The target was a recombinase family protein from Actinomycetes.

Target sequence: MSWASPAQGRRGRPRQCPDEVLARVARLRAAGARLTDICSDMNAAGIATPGGGRTWWPSHVHRLLRTVDGEQQLALARTEVADR

Starting nanobody (VHH), numbered sequentially along the chain: QVQLAETGGGLVQPGGARTLSCAASESIFSLSSMGWYRQAPGKPRELVAEIFAAGITLYGDSLKGRFTISRDNAANTVNLQMNNLAPEDTALYYCNAQRWGGNPVSHYWGQGTQVTVSS

Co-folded model of the target and the binder:
Amino acid sequence: MSWASPAQGRRGRPRQCPDEVLARVARLRAAGARLTDICSDMNAAGIATPGGGRTWWPSHVHRLLRTVDGEQQLALARTEVADR
Amino acid sequence: QVQLAETGGGLVQPGGARTLSCAASESIFSLSSMGWYRQAPGKPRELVAEIFAAGITLYGDSLKGRFTISRDNAANTVNLQMNNLAPEDTALYYCNAQRWGGNPVSHYWGQGTQVTVSS
Repeated sequence: MSWASPAQGRRGRPRQCPDEVLARVARLRAAGARLTDICSDMNAAGIATPGGGRTWWPSHVHRLLRTVDGEQQLALARTEVADR
Repeated sequence: QVQLAETGGGLVQPGGARTLSCAASESIFSLSSMGWYRQAPGKPRELVAEIFAAGITLYGDSLKGRFTISRDNAANTVNLQMNNLAPEDTALYYCNAQRWGGNPVSHYWGQGTQVTVSS
């Protein structure tokens, strides 16, 4: 079962989005959800933004998915999830 | 302790339909995305469907169009409507919940319910 753990980081990284949060965003995007719909879901679930805030905006999602880790998670999700 | 309970499995004729249900405790249900996975003998477990807190759904790549996931918040249940079943759909179907609100995310699995599509 490979759901629970991120790939190990060999270097200490400053502030990072939890891997599970990133994976959720990536899966929703791979399924064709609009950025605003992803924000609504993250807010409904009570998940904090990467900076610790309480409200997701499309810019949070867009920026997160453009990181190296975000691009990797999106590619993985697209192999598992039917696109629209 | 049992945290997720699947019902609705059994024997089905090819082309038939069936609804699986998964009951969750309030504490698991209220903060979770929930979904269904399946595993046929000798094969890896695969995603069937997932429904998120705001009601967004997603489906495994090969299953969209025949299966529909829905959420009943009043009953704390998630349902999987399966239509036009084929022998290839024979598998043990697991309910899954991912409870958010902590780090790491908590993962819960039911014991599974068998669906068998006779040839």

Nothing was measured in the laboratory: all structures and effects on binding are computed predictions.

## Candidate 1: position 105

Val105Pro left predicted affinity essentially unchanged. In the binder's CDR3, valine had rested against the target's Glu20, and proline did the same, suggesting that either small nonpolar residue could supply this contact. The starting nanobody remained the template, the best design so far and the basis for the next candidate.

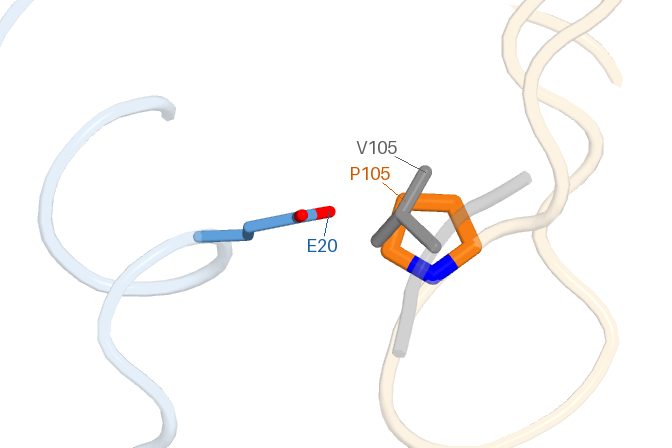
Val105Pro beside target Glu20, with the old side chain gray, the new one orange and the target's residues blue. In every panel, a dashed line is a polar contact in that particular model; a bond that most other predictions lack is treated as absent in the text.

## Candidate 2: positions 33 and 56

With Ser33Lys + Ile56Gly, predicted affinity decreased sharply, and no reliable binding orientation emerged. Ser33 in CDR1 had only grazed target Arg24, while Ile56 in CDR2 had lain against target Leu28 and Asp37. Lysine may have been repelled by the arginine, and glycine had no side chain to cover the leucine. Neither substitution was kept.

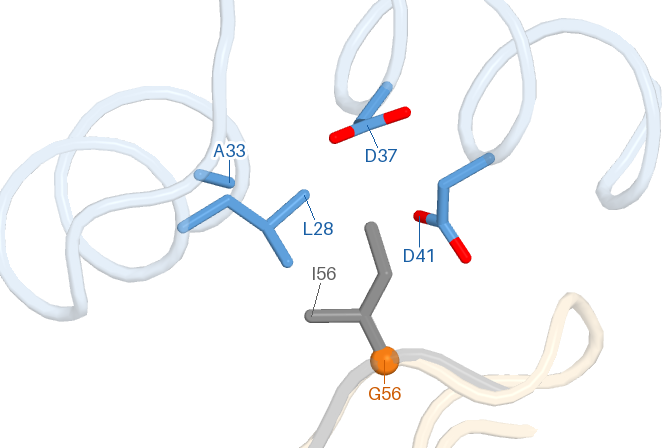
Ile56Gly laid onto the template's pose, with target Leu28, Ala33, Asp37 and Asp41.

## Candidate 3: positions 52 and 56

Phe52Pro + Ile56Gln brought a large decrease in predicted affinity. The complex could not be modelled with confidence. In the template, the CDR2 ring of Phe52 met target Arg24, Leu28 and Asp41, sharing Leu28 with Ile56. Shrinking one residue and making the other polar probably dismantled this hydrophobic cluster, and the pair was discarded.

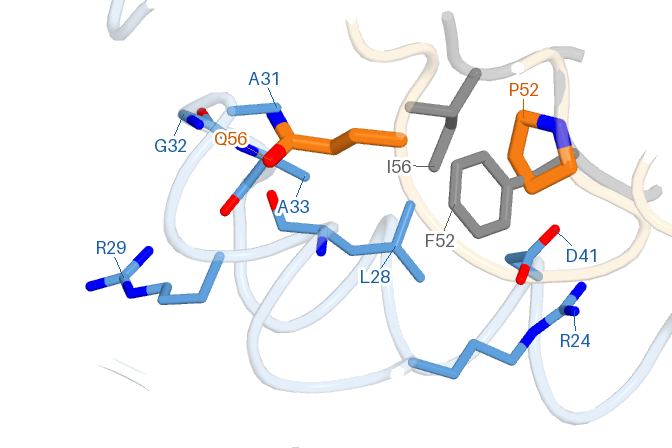
Phe52Pro and Ile56Gln superimposed on the template's pose, near target Arg24, Leu28 and Asp41.

## Candidate 4: positions 54 and 59

Predicted affinity decreased with Ala54Val + Tyr59Arg, and the binder's placement became uncertain. Both original CDR2 residues had formed hydrogen bonds through their backbones, Ala54 to target Asp41 and Tyr59 to the backbone of target Ala82. Such bonds can survive a change of side chain, but they require a close approach, which a branched valine or a new positive charge may have disturbed. The template stood.

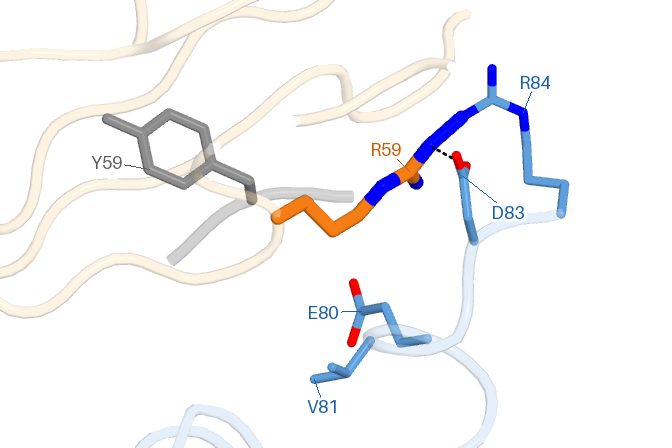
Tyr59Arg with target Glu80, Val81, Asp83 and Arg84.

## Candidate 5: positions 50 and 56

Glu50Leu + Ile56Phe decreased predicted affinity greatly, leaving no dependable model of the complex. Glu50 in CDR2 had formed a salt bridge with target Arg27, which leucine could not replace. Phenylalanine preserved the hydrophobic character of Ile56 but may have been too bulky beside target Leu28. Both were dropped.

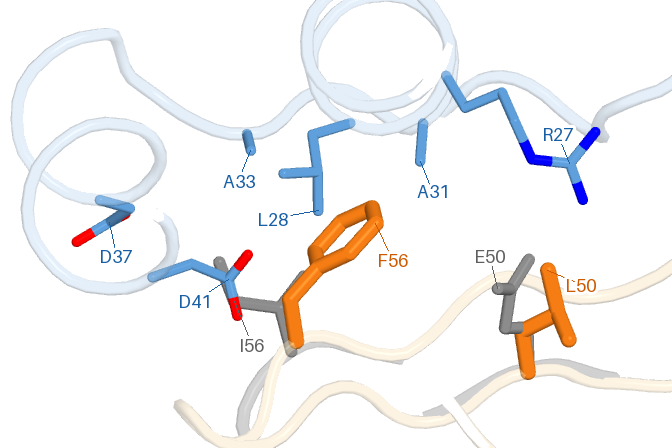
Glu50Leu and Ile56Phe laid onto the template's pose, with target Arg27, Leu28 and Asp37.

## Candidate 6: positions 33 and 54

For Ser33Tyr + Ala54Ile, the decrease in predicted affinity was steep. No convincing docked arrangement was found. Both substitutions put large side chains where small ones had approached the target, Ser33 near its Arg24 and Ala54 against its Asp41. Crowding at either site was a plausible cause, and the template was retained.

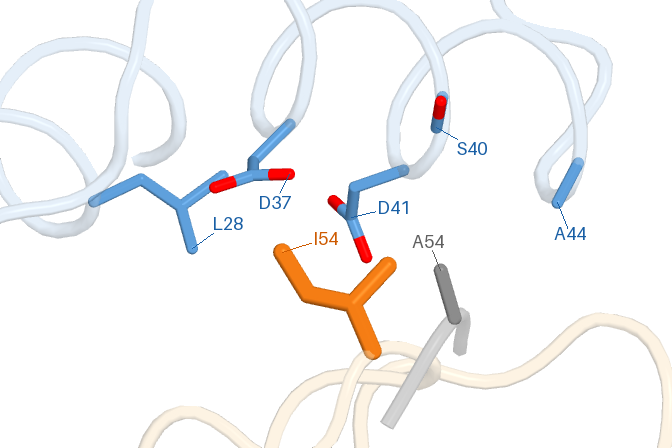
Ala54Ile among target Leu28, Asp37, Ser40, Asp41 and Ala44.

## Candidate 7: positions 58 and 105

Leu58Ile + Val105Thr decreased predicted affinity. Leu58 in CDR2 had touched target Arg27, Ala31 and Val81; isoleucine, which branches nearer the backbone, reached only the first two. Threonine traded valine's packing against target Glu20 for a hydrogen bond to it. That bond apparently did not make up for the lost nonpolar contacts, and the pair was set aside.

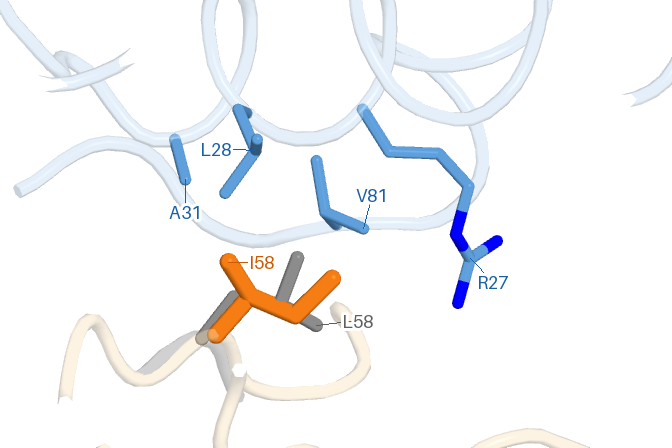
Leu58Ile with target Arg27, Leu28, Ala31 and Val81.

## Candidate 8: positions 50 and 56

Predicted affinity showed a large decrease with Glu50Trp + Ile56Gln. The binder had no well-defined position on the target. Tryptophan removed the charge that had paired with target Arg27, while glutamine put a polar amide where isoleucine had covered target Leu28. Either could have accounted for the result, and neither was adopted.

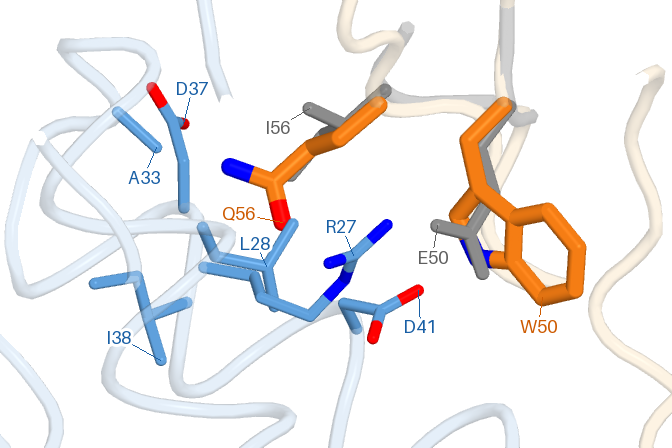
Glu50Trp and Ile56Gln superimposed on the template's pose, near target Arg27, Leu28 and Asp37.

## Candidate 9: positions 52 and 59

Phe52Ala + Tyr59His caused predicted affinity to decrease steeply, with no trustworthy binding mode. Alanine's methyl group could hardly span target Arg24, Leu28 and Asp41 as the phenyl ring had. This seemed the likelier cause, since Tyr59 had bonded to target Ala82 through its backbone, although the two effects were not separated. The template was unchanged.

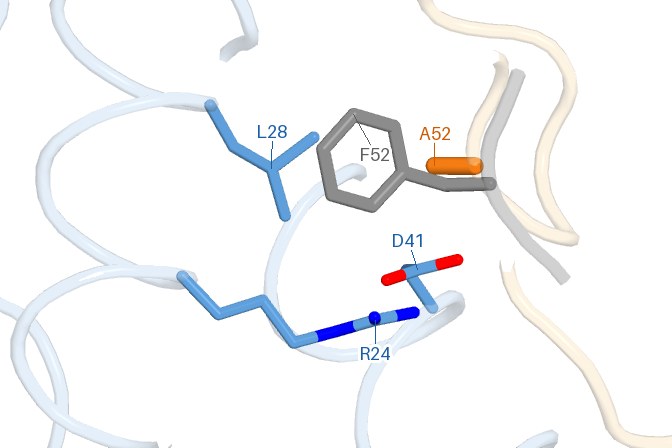
Phe52Ala facing target Arg24, Leu28 and Asp41.

## Candidate 10: positions 33 and 107

A large decrease in predicted affinity followed Ser33Glu + His107Phe, and the model of the complex was unreliable. His107 in CDR3 had hydrogen-bonded to target Glu20, which a phenylalanine side chain cannot do. Glutamate might have seemed a good partner for target Arg24, but it was larger than serine and gave no sign of compensating. The candidate was abandoned.

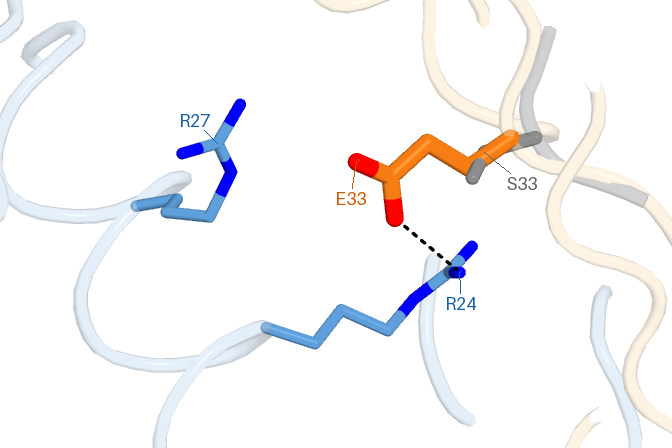
Ser33Glu near target Arg24 and Arg27.

## Candidate 11: position 104

Pro104Arg increased predicted affinity. Neither proline nor arginine made a persistent contact with the target from this CDR3 position. Elsewhere, however, binder Ser33 gained a hydrogen bond to target Arg24, and binder Gly102 formed one with target Ala48, backbone to backbone. Removing proline's rigid ring may have let the loop settle differently. This candidate became the template.

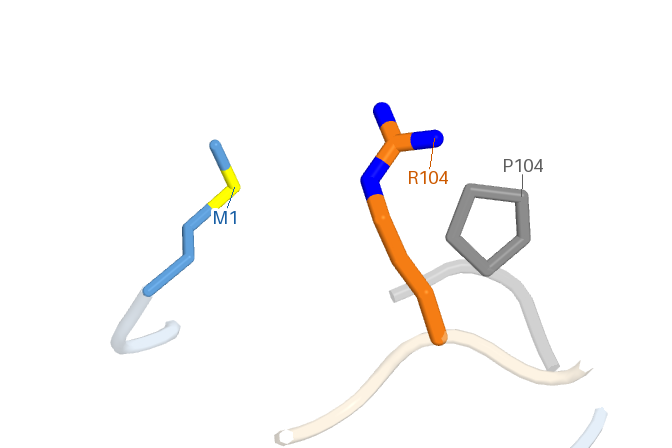
Pro104Arg, with the earlier binder laid onto the new pose and target Met1 drawn.

## Candidate 12: positions 31 and 105

With Leu31Ile + Val105Leu, predicted affinity increased. Valine had reached only target Glu20, whereas the longer leucine also met Val21, Arg24 and Ile47. In CDR1, Leu31 had brushed target Ala44 and Ala45, and isoleucine made no lasting contact.

The backbone of binder Ser32 gained a hydrogen bond to target Arg24, while Gly102 lost its bond to target Ala48 and Asn103 left target Pro18. Broader hydrophobic packing at 105 was a likely source of the gain, though it was not tested alone. Both substitutions entered the template.

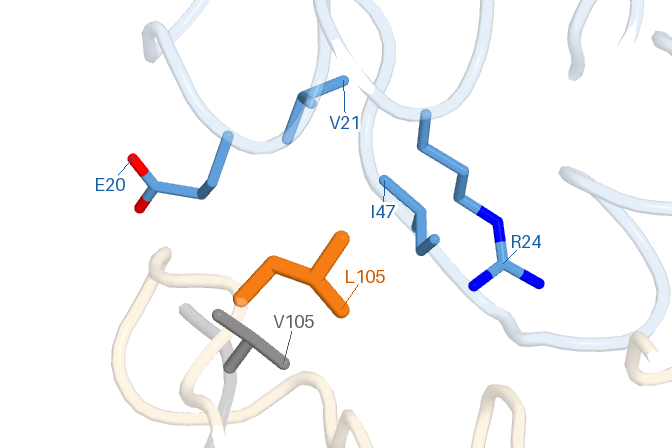
Val105Leu with target Glu20, Val21, Arg24 and Ile47.

## Candidate 13: positions 50 and 52

Glu50Phe + Phe52Leu sharply decreased predicted affinity. No credible pose was obtained. The pair removed the salt bridge to target Arg27 and shrank the side chain lying across target Arg24, Leu28 and Asp41. A ring at 50 apparently could not stand in for the lost charge and the ring at 52, so the template stayed as it was.

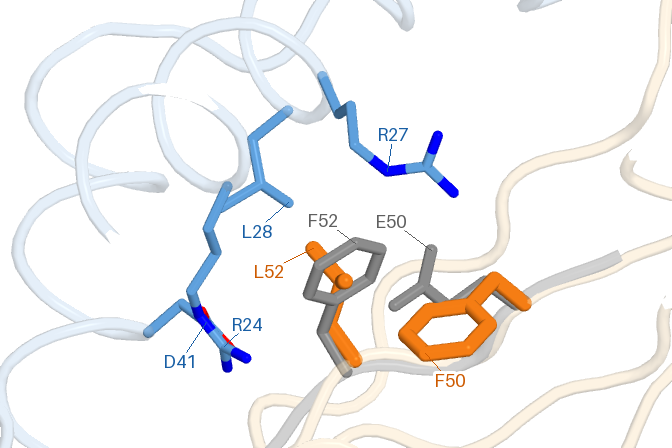
Glu50Phe and Phe52Leu laid onto the template's pose, with target Arg24, Arg27, Leu28 and Asp41.

## Candidate 14: positions 29 and 105

An increase in predicted affinity came with Phe29Ser + Leu105Phe. Position 29 in CDR1 had no stable target contact before or after. Phe105 kept leucine's contacts with target Glu20, Val21 and Ile47 but lost Arg24, so the contacts alone did not explain the gain. The broad ring may have fitted the nonpolar patch more snugly, or serine may have acted indirectly. Both were carried into the new template.

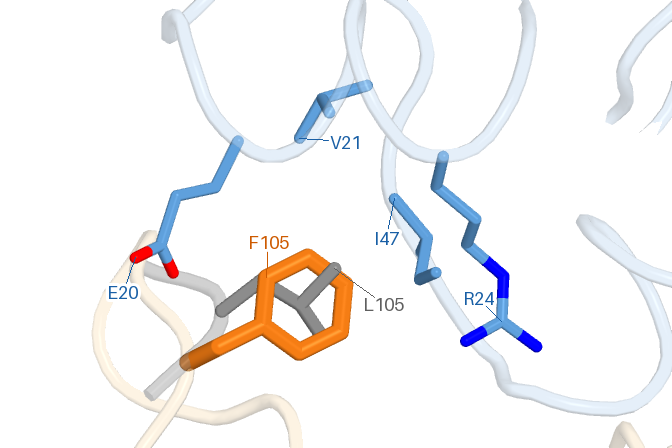
Leu105Phe beside target Glu20, Val21, Arg24 and Ile47.

## Candidate 15: positions 52 and 53

Predicted affinity decreased greatly with Phe52Ile + Ala53Trp. Isoleucine still met target Leu28 and Asp41 but no longer Arg24. Ala53 in CDR2 had nestled against target Ala44 and Ala45 and bonded to Asp41 through its backbone; tryptophan kept only the Ala44 contact.

Binder Ala54 also lost its bond to target Asp41, and His107 its bond to target Glu20. Phe105 shifted from target Val21 to Arg24 and gained a backbone bond to Glu20. These scattered changes suggested that the binder had been displaced, perhaps by the bulky indole. The pair was not kept.

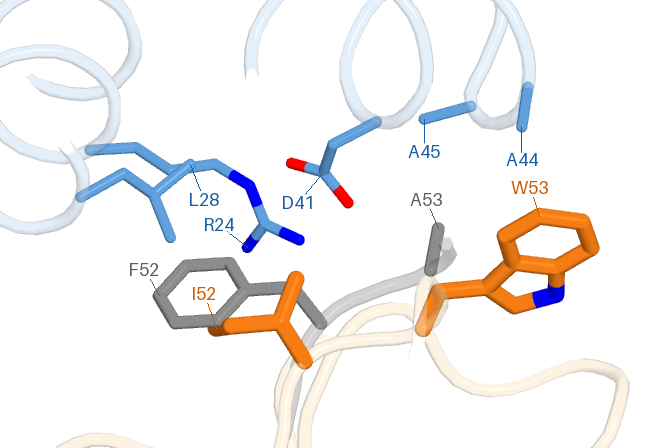
Phe52Ile and Ala53Trp with target Arg24, Leu28, Asp41, Ala44 and Ala45.

## Candidate 16: position 50

Glu50Gly decreased predicted affinity steeply and left the binder's orientation unresolved. Glycine removed the carboxylate that had paired with target Arg27. This single substitution showed that the position mattered in its own right. Since leucine, tryptophan and phenylalanine had also appeared only in much poorer candidates, the missing salt bridge was the simplest common explanation. The template kept Glu50.

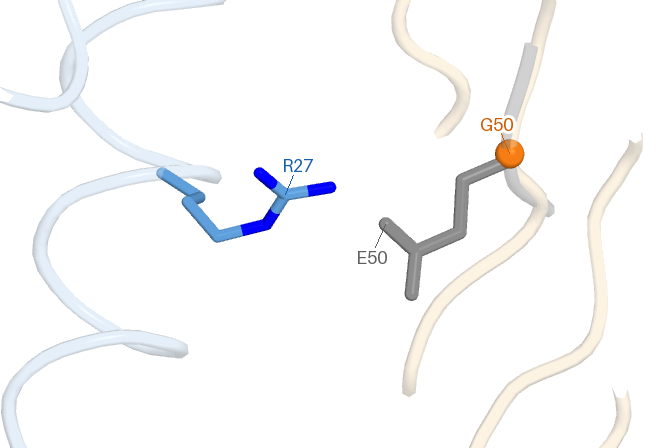
Glu50Gly superimposed on the template's pose, opposite target Arg27.

## Candidate 17: positions 54 and 58

Ala54Asn + Leu58Gln produced a large decrease in predicted affinity. Asparagine bonded to the backbone of target Asp37 and touched Ser40 and Asp41, but alanine's backbone bond to Asp41 was gone. Of leucine's partners on the target, Arg27, Ala31 and Val81, glutamine retained only Ala31.

Binder Tyr59 lost its backbone bond to target Ala82, and framework residues Leu47 and Asp61 both parted from target Glu80. Leu58 may therefore have helped hold the target's C-terminal segment in place. Neither substitution went forward.

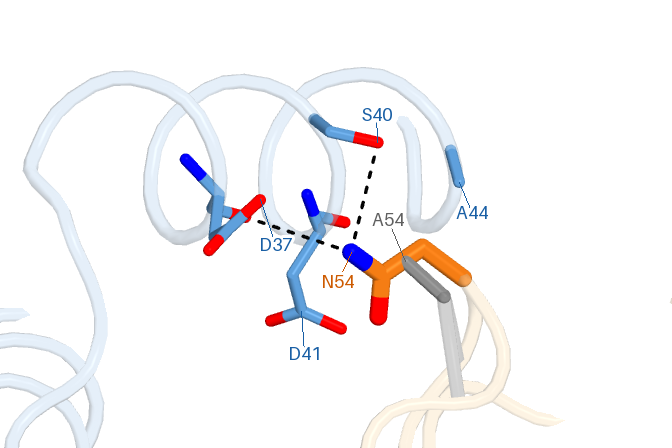
Ala54Asn with target Asp37, Ser40, Asp41 and Ala44.

## Candidate 18: positions 32 and 53

For Ser32Tyr + Ala53Lys, predicted affinity decreased sharply. In CDR1, tyrosine gave up serine's backbone bond to target Arg24, instead lying against Arg24, Asp41 and Ala45 and hydrogen-bonding to Asp41. Lysine merely skimmed target Asp41 and Ala44, losing alanine's close packing and backbone bond.

Binder Glu50 and Gln98 gained a salt bridge and a hydrogen bond, respectively, with target Arg24, but the bonds from Ala54 to target Asp41 and from His107 to target Glu20 disappeared. The new contacts seemed a poor exchange for CDR2's close fit, and the template was retained.

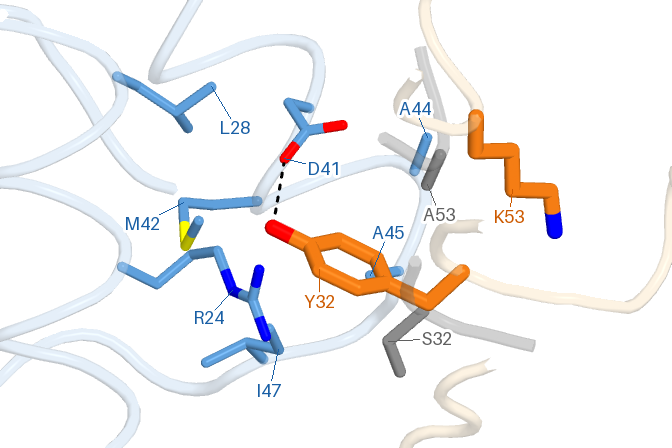
Ser32Tyr and Ala53Lys near target Arg24, Asp41, Ala44 and Ala45.

## Candidate 19: positions 33 and 59

Ser33Lys + Tyr59Arg greatly decreased predicted affinity. Serine had only lightly touched target Arg24, whereas lysine lay near target Arg27. Arg59 came close to target Arg84 and lacked tyrosine's backbone bond to Ala82. Binder Leu47 and Asp61 lost target Glu80, and Leu58 lost target Val81. Repulsion between positive charges probably contributed at both substituted sites, and the candidate was dropped.

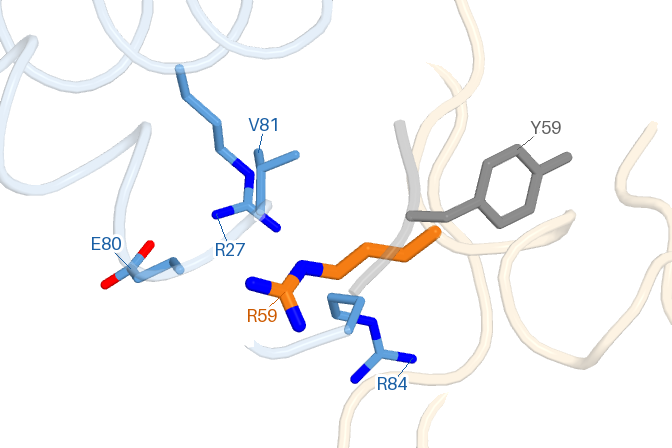
Tyr59Arg with target Arg27, Glu80, Val81 and Arg84.

## The resulting design

Candidate 14 was the best overall, differing from the starting nanobody by Phe29Ser + Leu31Ile + Pro104Arg + Val105Phe. Its predicted affinity showed a large increase over the start, and its interface was modelled with confidence.

Final sequence: QVQLAETGGGLVQPGGARTLSCAASESISSISSMGWYRQAPGKPRELVAEIFAAGITLYGDSLKGRFTISRDNAANTVNLQMNNLAPEDTALYYCNAQRWGGNRFSHYWGQGTQVTVSS

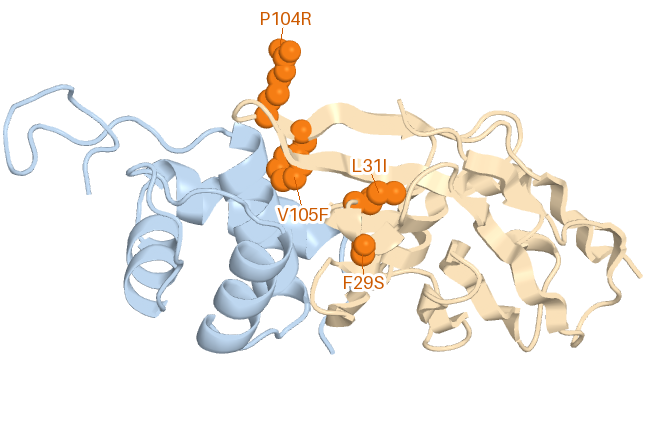
The whole final complex, with the target pale blue, the binder pale orange and side chains differing from the start as orange spheres.

## What the target wanted

The predictions favored an intact CDR2. Glu50 supplied a negative charge for target Arg27, while aromatic Phe52 and aliphatic Ile56 covered target Leu28. Small alanines at 53 and 54 appeared to let the backbone reach target Asp41. Leu58 contacted target Ala31 and Val81, and the backbones of Tyr59 and Asp61 bonded to target Ala82 and Glu80. Except at 50, the substitutions here came in pairs, so individual side-chain preferences remained inferences.

The room for improvement seemed to lie mainly in CDR3. The predictions favored arginine over proline at 104 and a large hydrophobic residue at 105, which joined Trp100 against target Val21 and Ile47, with His107 retained to bond to target Glu20.

They disfavored removing the charge at 50, shrinking 52, making 56 or 58 polar, adding bulk at 32, 33, 53 or 54, and placing positive charges at 33 or 59, near the target's arginines. New hydrogen bonds did not rescue candidates that lost the existing close fit.